# Side-chain changes in a minibinder against an AraC family regulator

The starting design was a helical minibinder of 83 residues, modelled with its second and third helices against an AraC family transcriptional regulator from Alteromonadales. The target sequence may represent just one domain of that protein.

Target: MNNCDSIPNIHYRSPSKQSSGIEVMDLECFRERLNRYEFDPYQPHRVSYFCFLFISKGQGQHLIDFKYYPYQSGSVIFVNRNQVHAFDPEDLPQGTMVNVSTDFFSDSASNIRTSYFAPFHQSMASSPVLTALPEDLRESCNVLLKEVKKAIYERAEDDVVVQLLLSSLLIKLGRQRKSHLSHLSEHQKERFDLFISLVEQHFFEAREALQYAQLMHTSYKNLNQLCKSCCGRTTKQLIDLGITLEIKRKLIMDGLSVQQTADDLGFEDITHFNKYFKRLTGVTPAAFKRGNRK

Starting binder: MTVEELREAFYATVQEYRDLVAAGSTDDNRLLRLQDRAYDLSKDAWVEADFAGGLPEDVAIAEELTAAKIALDAEVDEHFRRH

Structure prediction before any mutation:
Amino acid sequence: MNNCDSIPNIHYRSPSKQSSGIEVMDLECFRERLNRYEFDPYQPHRVSYFCFLFISKGQGQHLIDFKYYPYQSGSVIFVNRNQVHAFDPEDLPQGTMVNVSTDFFSDSASNIRTSYFAPFHQSMASSPVLTALPEDLRESCNVLLKEVKKAIYERAEDDVVVQLLLSSLLIKLGRQRKSHLSHLSEHQKERFDLFISLVEQHFFEAREALQYAQLMHTSYKNLNQLCKSCCGRTTKQLIDLGITLEIKRKLIMDGLSVQQTADDLGFEDITHFNKYFKRLTGVTPAAFKRGNRK
Amino acid sequence: MTVEELREAFYATVQEYRDLVAAGSTDDNRLLRLQDRAYDLSKDAWVEADFAGGLPEDVAIAEELTAAKIALDAEVDEHFRRH
């Protein structure tokens, strides 16, 4: 078990080769060192990396993209890059936090390895929490997490070894997420992850499903079928979800006014913007901003 | 638009979809845009019902359009399954 004195500071991914684009730390030690970080993890914040929280003991809730998700012992929580998240200060869970940069994926020799991460790129499409992992999977995760820690901090293994260990863990967890999706090919999962990434990159300039089909060199029909197969939502519904999440980020994280946000997204009329946001979220942008203001 | 006007636009959209399918349309993009429009109209009905004070007749229309949208989705799924 790592103690707090041996755990690296989490406020940065070191530029040294020893960082390898992955950090593993104990949640209890993370909490004991909070005053050493330049951000407040109990306030909404964004991360530029993938974050996986393995809960070994405790229960509570975690804030992800402005929604609270309950967790318990044996839960695994996924926070995708650029998502907003926060810990609840009233909760004291035990477990392990794993942070993985996108560069870690890019260093692999094969795109097939990046496909093993696809289920975790789909946070807009599925719950970020795996609850009540089967006991054999919990044991496997514990063993693999120990091996990842040793490979990084004790043995200083090559990045490929760390990548293979993490890939094994992610494949096992990904299979748990997709019980009704077990018949989807790895190619379909990669294509869906590509679509989600494109929405995140282009939603200000491309809001129609056909535009994304063109970017992916496929038909609107095929993209729609892919989206429905992966998450039960149409292409349009997923694009709207992505736009809605970015509006929330602009209002809360970037501090933009309702008017500035409407202008940024090309709405000519603030009344239309208010109705659009309320259609998708149930509340006006002003009410959302007030309810989430610190 | 009023909730009643949204209802009218919704069924006009559904009818256009059905007319194109009955005519043997191969314009998949247009069919899918009509489905997307029907979805937006059904959600707009909820927004307008709430804006107008949540009157029972308005809420009933919004519920009706939600059910009709589900039926349209099944029609669209069946259409593309055949192709």

Binder helix 2 supplied most of the interface. At one end, its Asn29, Leu32 and Asp36 gathered around target Tyr220. Farther along, its Asp40, Asp44 and Asp50 met a basic surface formed by target Lys236, Lys278 and Arg279. From helix 3, binder Asp77 and Phe80 reached target Lys228 and Lys221, respectively.

All structures and effects described here were computed, not measured in experiments. Each trial made a change to the baseline, the best design up to that point.

## Trial 1: Asp77Gly

Binder Asp77, in helix 3, formed a salt bridge with target Lys228. With glycine in its place, predicted affinity decreased. The variant could not be placed reliably on the target, but loss of the charge pair was a likely cause, and glycine also tends to weaken helices.

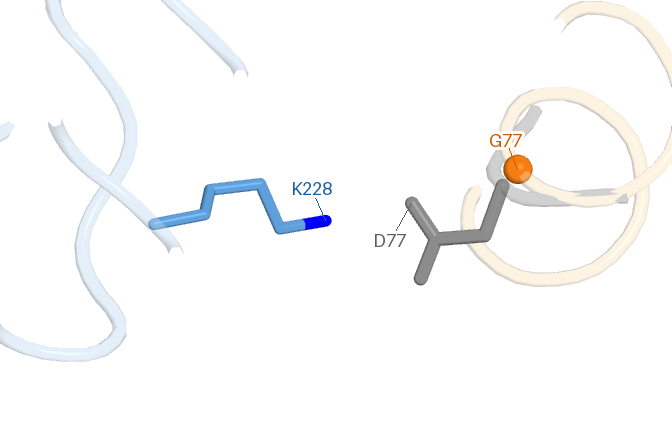
Asp77Gly, with the old side chain in gray, the new residue in orange and target Lys228 in blue. In every panel, a dashed line is a polar contact in that particular model; the discussion ignores those that don't recur across predictions.

## Trial 2: Leu32Arg

Leu32, in binder helix 2, rested against target Tyr220 and Lys221. Arginine here was predicted to destabilize the complex greatly. No dependable binding geometry emerged, but the change probably spoiled nonpolar packing while bringing a positive charge close to the target lysine.

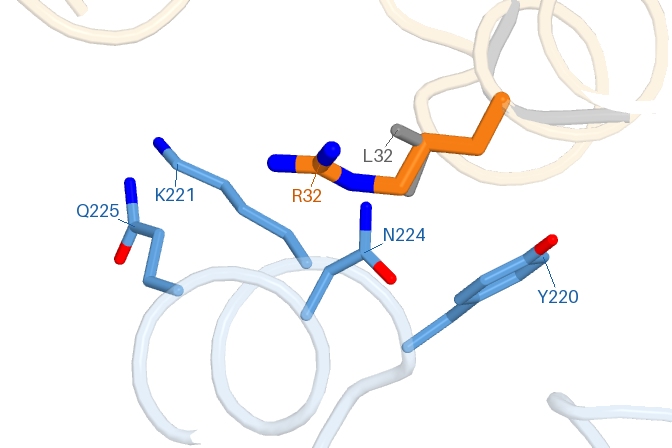
Leu32Arg superimposed on the earlier design's pose, with target Tyr220, Lys221, Asn224 and Gln225.

## Trial 3: Asp36Arg

Binder Asp36, a turn along helix 2, hydrogen-bonded to target Tyr220 and lay against target Lys236. Predicted affinity was far lower with arginine. Its contacts were uncertain, although a long cation would be a poor substitute for a short hydrogen-bond acceptor beside a lysine.

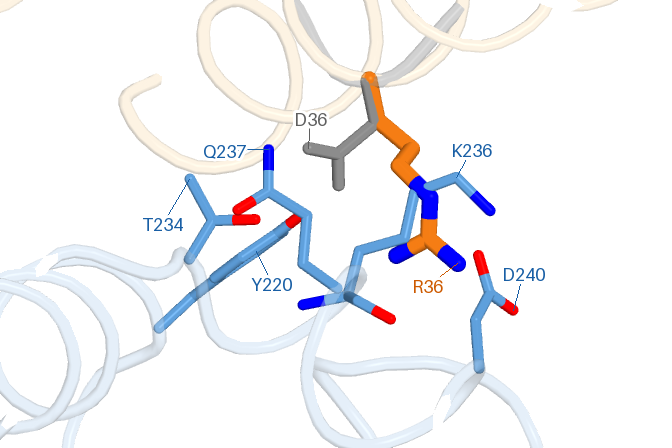
Asp36Arg overlaid on the earlier design's pose, with target Tyr220, Thr234, Lys236, Gln237 and Asp240.

## Trial 4: Asp77Asn

Binder Asp77, the partner of target Lys228, was next changed to asparagine. Predicted affinity decreased, and the binding arrangement was left unresolved. Asparagine is about the size of aspartate but neutral, so the missing charge was the simplest explanation for both this result and that with glycine.

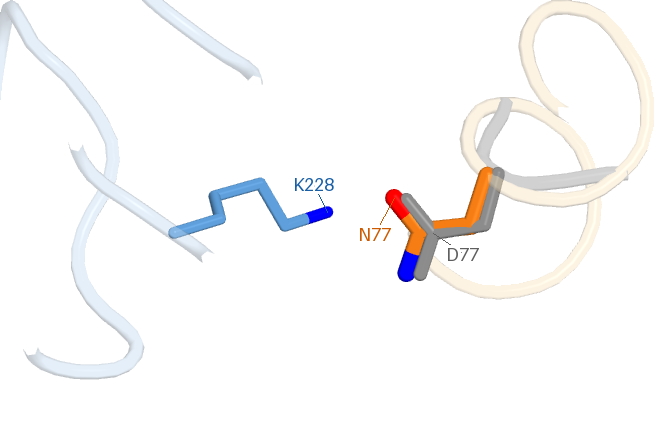
Asp77Asn placed on the earlier design's pose, beside target Lys228.

## Trial 5: Arg33Glu

Arg33, in binder helix 2, only grazed target Tyr220. Reversing its charge with glutamate left predicted affinity essentially unchanged, and the starting design remained the baseline. Glutamate made the same marginal contact, suggesting that charge alone mattered little here.

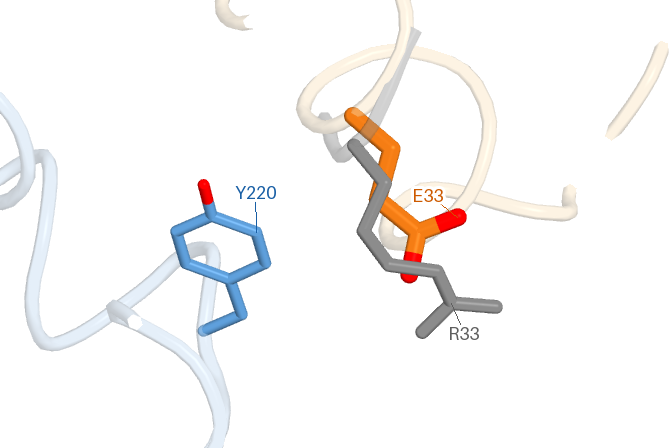
Arg33Glu beside target Tyr220.

## Trial 6: Phe51Asp

Binder Phe51, near the end of helix 2, had no consistent contact with the target. When it became aspartate, predicted affinity increased, and the variant became the baseline. Asp51 formed a salt bridge with target Lys278, already a partner of binder Asp50. The gain probably came from extending the binder's acidic face along the basic surface.

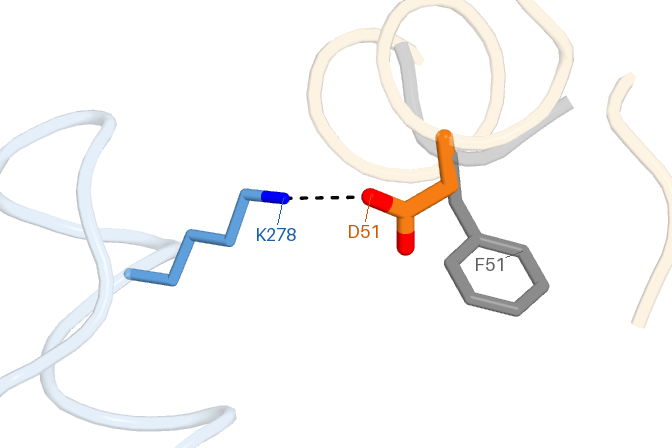
Phe51Asp with target Lys278.

## Trial 7: Leu32Gln

Glutamine replaced binder Leu32, which lay against target Tyr220 and Lys221. Predicted affinity was lower than for the baseline. Gln32 still met Tyr220 and added a hydrogen bond to target Asn224, but lost the Lys221 contact. A polar group must shed water to make such a bond, which may be why it did not repay the lost packing.

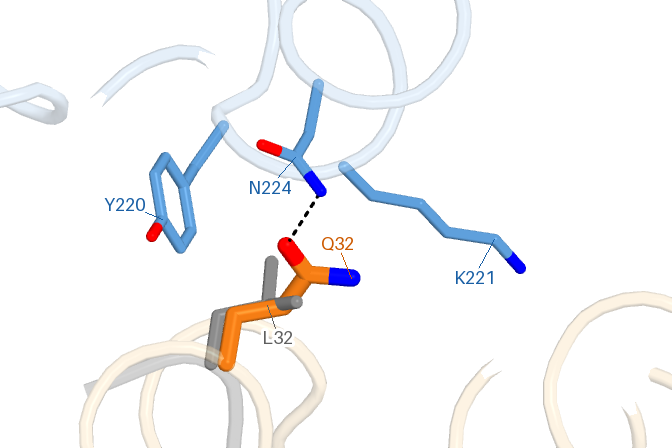
Leu32Gln among target Tyr220, Lys221 and Asn224.

## Trial 8: Arg33Gln

In the current baseline, binder Arg33 brushed target Leu210 and Tyr220. Changing it to glutamine was predicted to stabilize the complex, so the baseline became Arg33Gln+Phe51Asp. Gln33 kept the same faint contacts, which therefore did not explain the gain. Nor was removal of positive charge a sufficient reason, since glutamate had made no clear difference in the starting design.

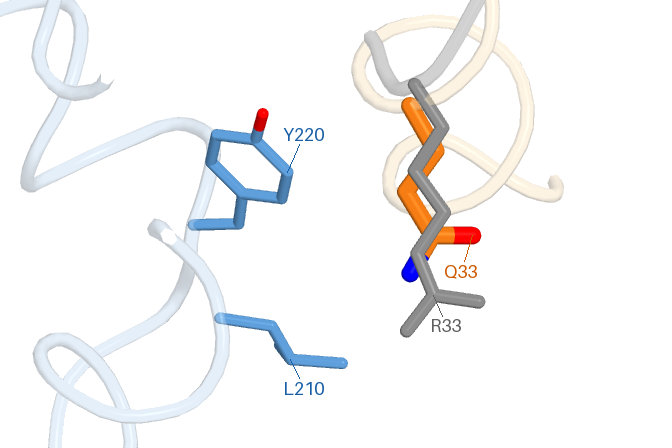
Arg33Gln near target Leu210 and Tyr220.

## Trial 9: Tyr39Ile

Binder Tyr39, midway along helix 2, leaned on target Gln237. Isoleucine lowered predicted affinity. It made only glancing contact with target Thr234 and Gln237, suggesting that the shorter, branched side chain could not cover the surface reached by the aromatic ring.

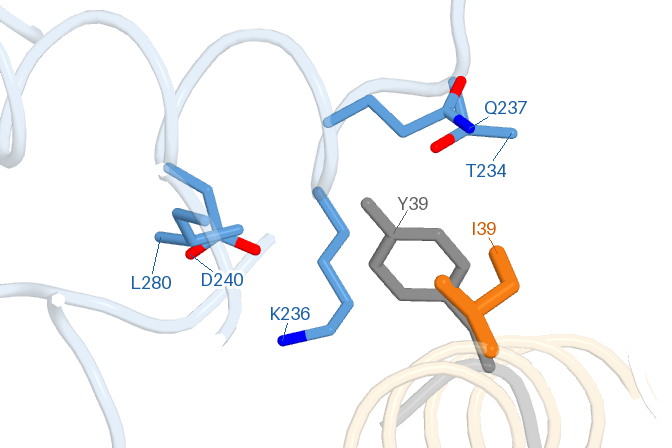
Tyr39Ile with target Thr234, Lys236, Gln237, Asp240 and Leu280.

## Trial 10: Leu6Val

Leu6 lay in binder helix 1 and made no lasting contact with the target. Predicted affinity was higher with valine, and the change joined the baseline. Val6 also stayed clear of the target, so any benefit was presumably indirect, perhaps through the packing of the binder's own helices.

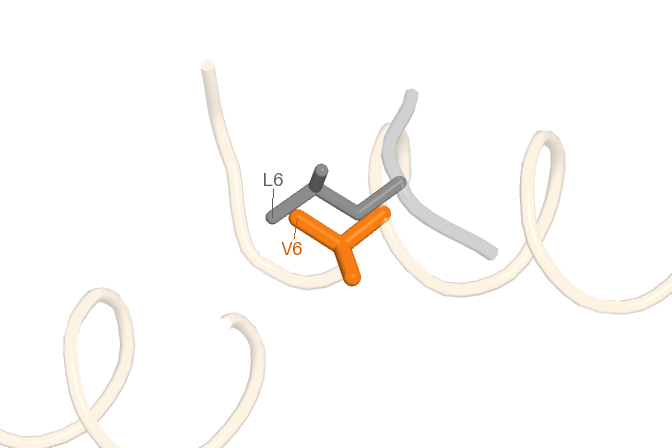
Leu6Val, with no target residue near enough to be shown.

## Trial 11: Asp40Glu

Binder Asp40, in helix 2, formed salt bridges with target Lys236 and Arg279, close to the like charge of target Asp240. Lengthening it to glutamate decreased predicted affinity. Glu40 kept the bridge to Lys236, but lost Arg279 and approached target Glu208. The extra methylene apparently moved the charge away from the spot where it served both basic partners.

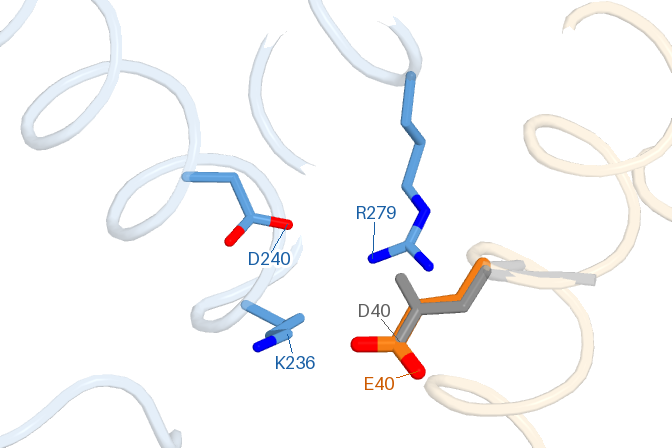
Asp40Glu with target Lys236, Asp240 and Arg279.

## Trial 12: Val47Asp

Val47, in binder helix 2, nestled against target Lys278 and Arg279. Aspartate caused a large decrease in predicted affinity and gave no trustworthy model of the complex. Lysine and arginine have nonpolar stems as well as charged tips, and valine may have suited those stems. Another carboxylate could also have repelled the binder's neighboring acids.

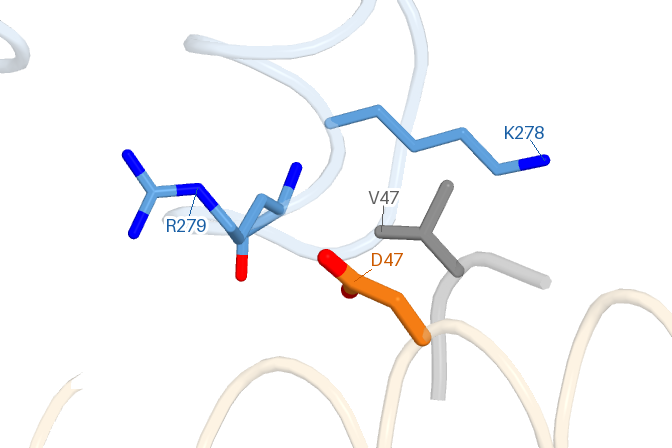
Val47Asp beside target Lys278 and Arg279.

## Trial 13: Asp40Trp

Tryptophan replaced binder Asp40, the acid paired with target Lys236 and Arg279. Predicted affinity fell sharply. The new contacts could not be assigned with confidence, but tryptophan cannot form salt bridges, and its bulk may have crowded a site where even glutamate was unfavorable.

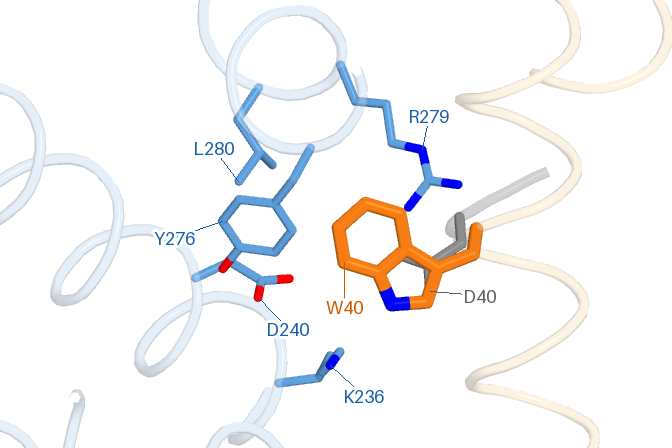
Asp40Trp among target Lys236, Asp240, Tyr276, Arg279 and Leu280.

## Trial 14: Lys69Tyr

Lys69, in binder helix 3, lightly touched target Gln237. Tyrosine increased predicted affinity and was carried into the baseline. Tyr69 itself only skimmed target Thr234 and Gln237, but a salt bridge appeared between binder Asp73 and target Lys228. The change may have settled helix 3 differently, or freed Asp73 from the attraction of a lysine one turn away.

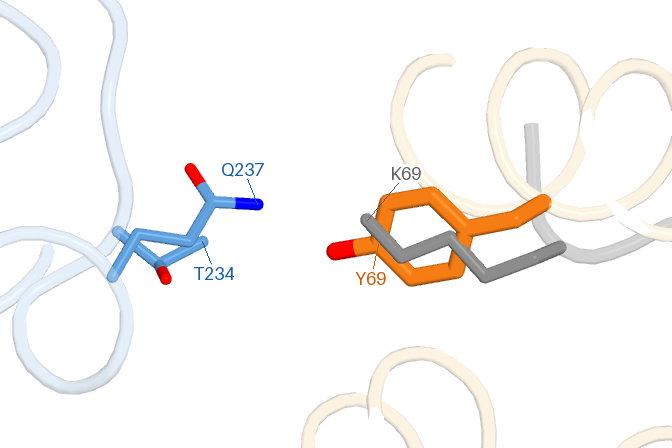
Lys69Tyr near target Thr234 and Gln237.

## Trial 15: Lys43Trp

Binder Lys43, in helix 2, lay against target Arg279. Substituting tryptophan was predicted to destabilize the complex. Trp43 packed against the same arginine, so the contacts offered no clear reason for the loss.

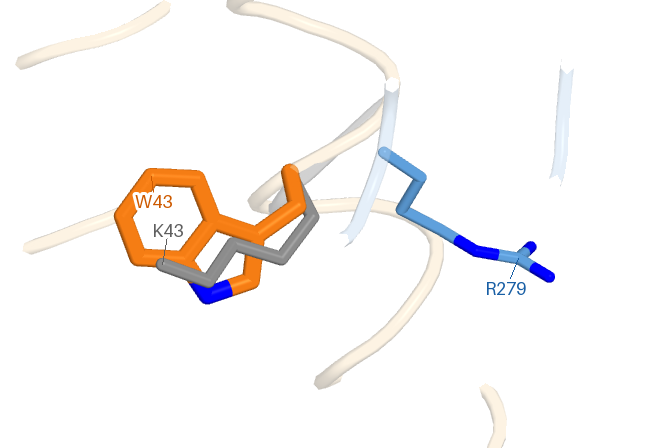
Lys43Trp beside target Arg279.

## Trial 16: Gln35His

Gln35, in binder helix 2, made marginal contact with target Asn224 and Thr234. With histidine, predicted affinity was about the same, and the baseline kept glutamine. His35 grazed only Thr234, while binder Tyr69 gained a hydrogen bond to target Gln237 that brought no evident net benefit.

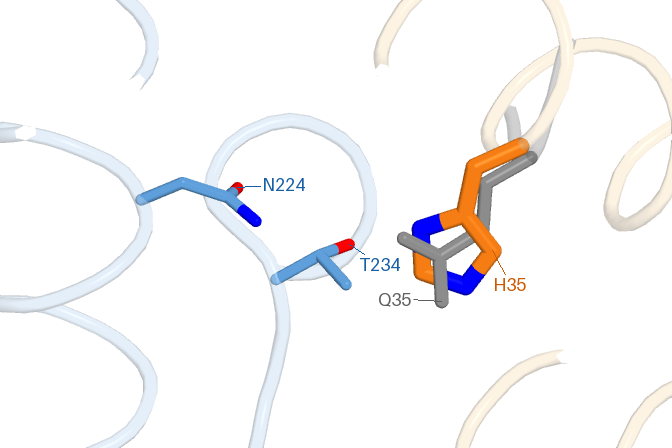
Gln35His with target Asn224 and Thr234.

## Trial 17: Leu32Ala

Binder Leu32, in contact with target Tyr220 and Lys221, was trimmed to alanine. Predicted affinity decreased. Ala32 still touched Tyr220 but no longer reached Lys221, and added packing between binder Asp77 and target Lys228 did not compensate. Together with arginine and glutamine, alanine suggested that this position needed both nonpolar character and sufficient length.

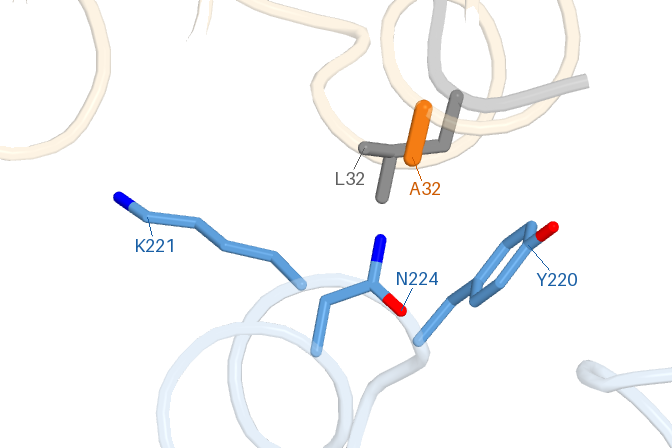
Leu32Ala with target Tyr220, Lys221 and Asn224.

## Leu6Val+Arg33Gln+Phe51Asp+Lys69Tyr

The best design overall was the baseline established in trial 14. Its predicted affinity was far higher than that of the starting design, and its interface was modelled with confidence.

Final binder: MTVEEVREAFYATVQEYRDLVAAGSTDDNRLLQLQDRAYDLSKDAWVEADDAGGLPEDVAIAEELTAAYIALDAEVDEHFRRH

The original contacts persisted alongside the salt bridges from binder Asp51 and Asp73. Binder Glu48 also paired with target Lys275, and binder His83 made a backbone hydrogen bond to target Lys221, although neither contact could be traced to a particular change.

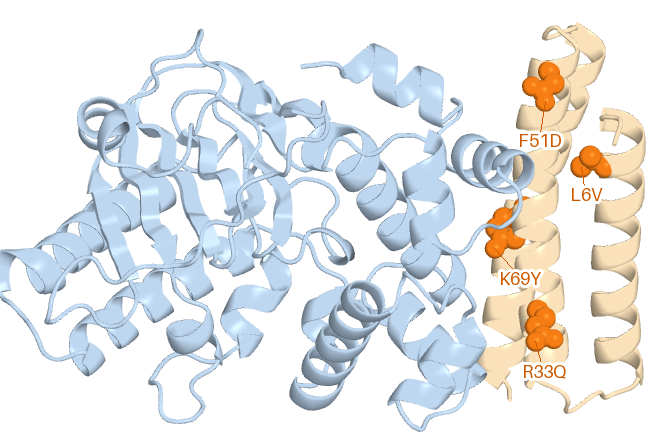
The whole final complex, with the target in pale blue, the binder in pale orange and the side chains of Leu6Val+Arg33Gln+Phe51Asp+Lys69Tyr as orange spheres.

## What this target wants from a binder

The predictions favored well-placed acids facing the target's basic residues. Binder position 40 did best with the short aspartate between target Lys236 and Arg279, position 51 with an acid for target Lys278, and position 77 with one for target Lys228. Binder Asp36 supplied a hydrogen bond to target Tyr220. The acids at binder positions 44, 48, 50 and 73 also formed salt bridges but were not varied.

Among these charges, the predictions favored retaining the binder's packing residues: leucine at 32 against target Tyr220 and Lys221, tyrosine at 39 against target Gln237, and lysine at 43 and valine at 47 beside target Arg279. Binder Val6, Gln33 and Tyr69 were also preferred, despite little or no direct contact.

The changes most strongly disfavored were arginine at binder position 32 or 36, tryptophan at 40 and aspartate at 47. Even beside the same target lysine, an added acid raised predicted affinity where it replaced a residue with no steady contact and greatly lowered it where it replaced nonpolar packing.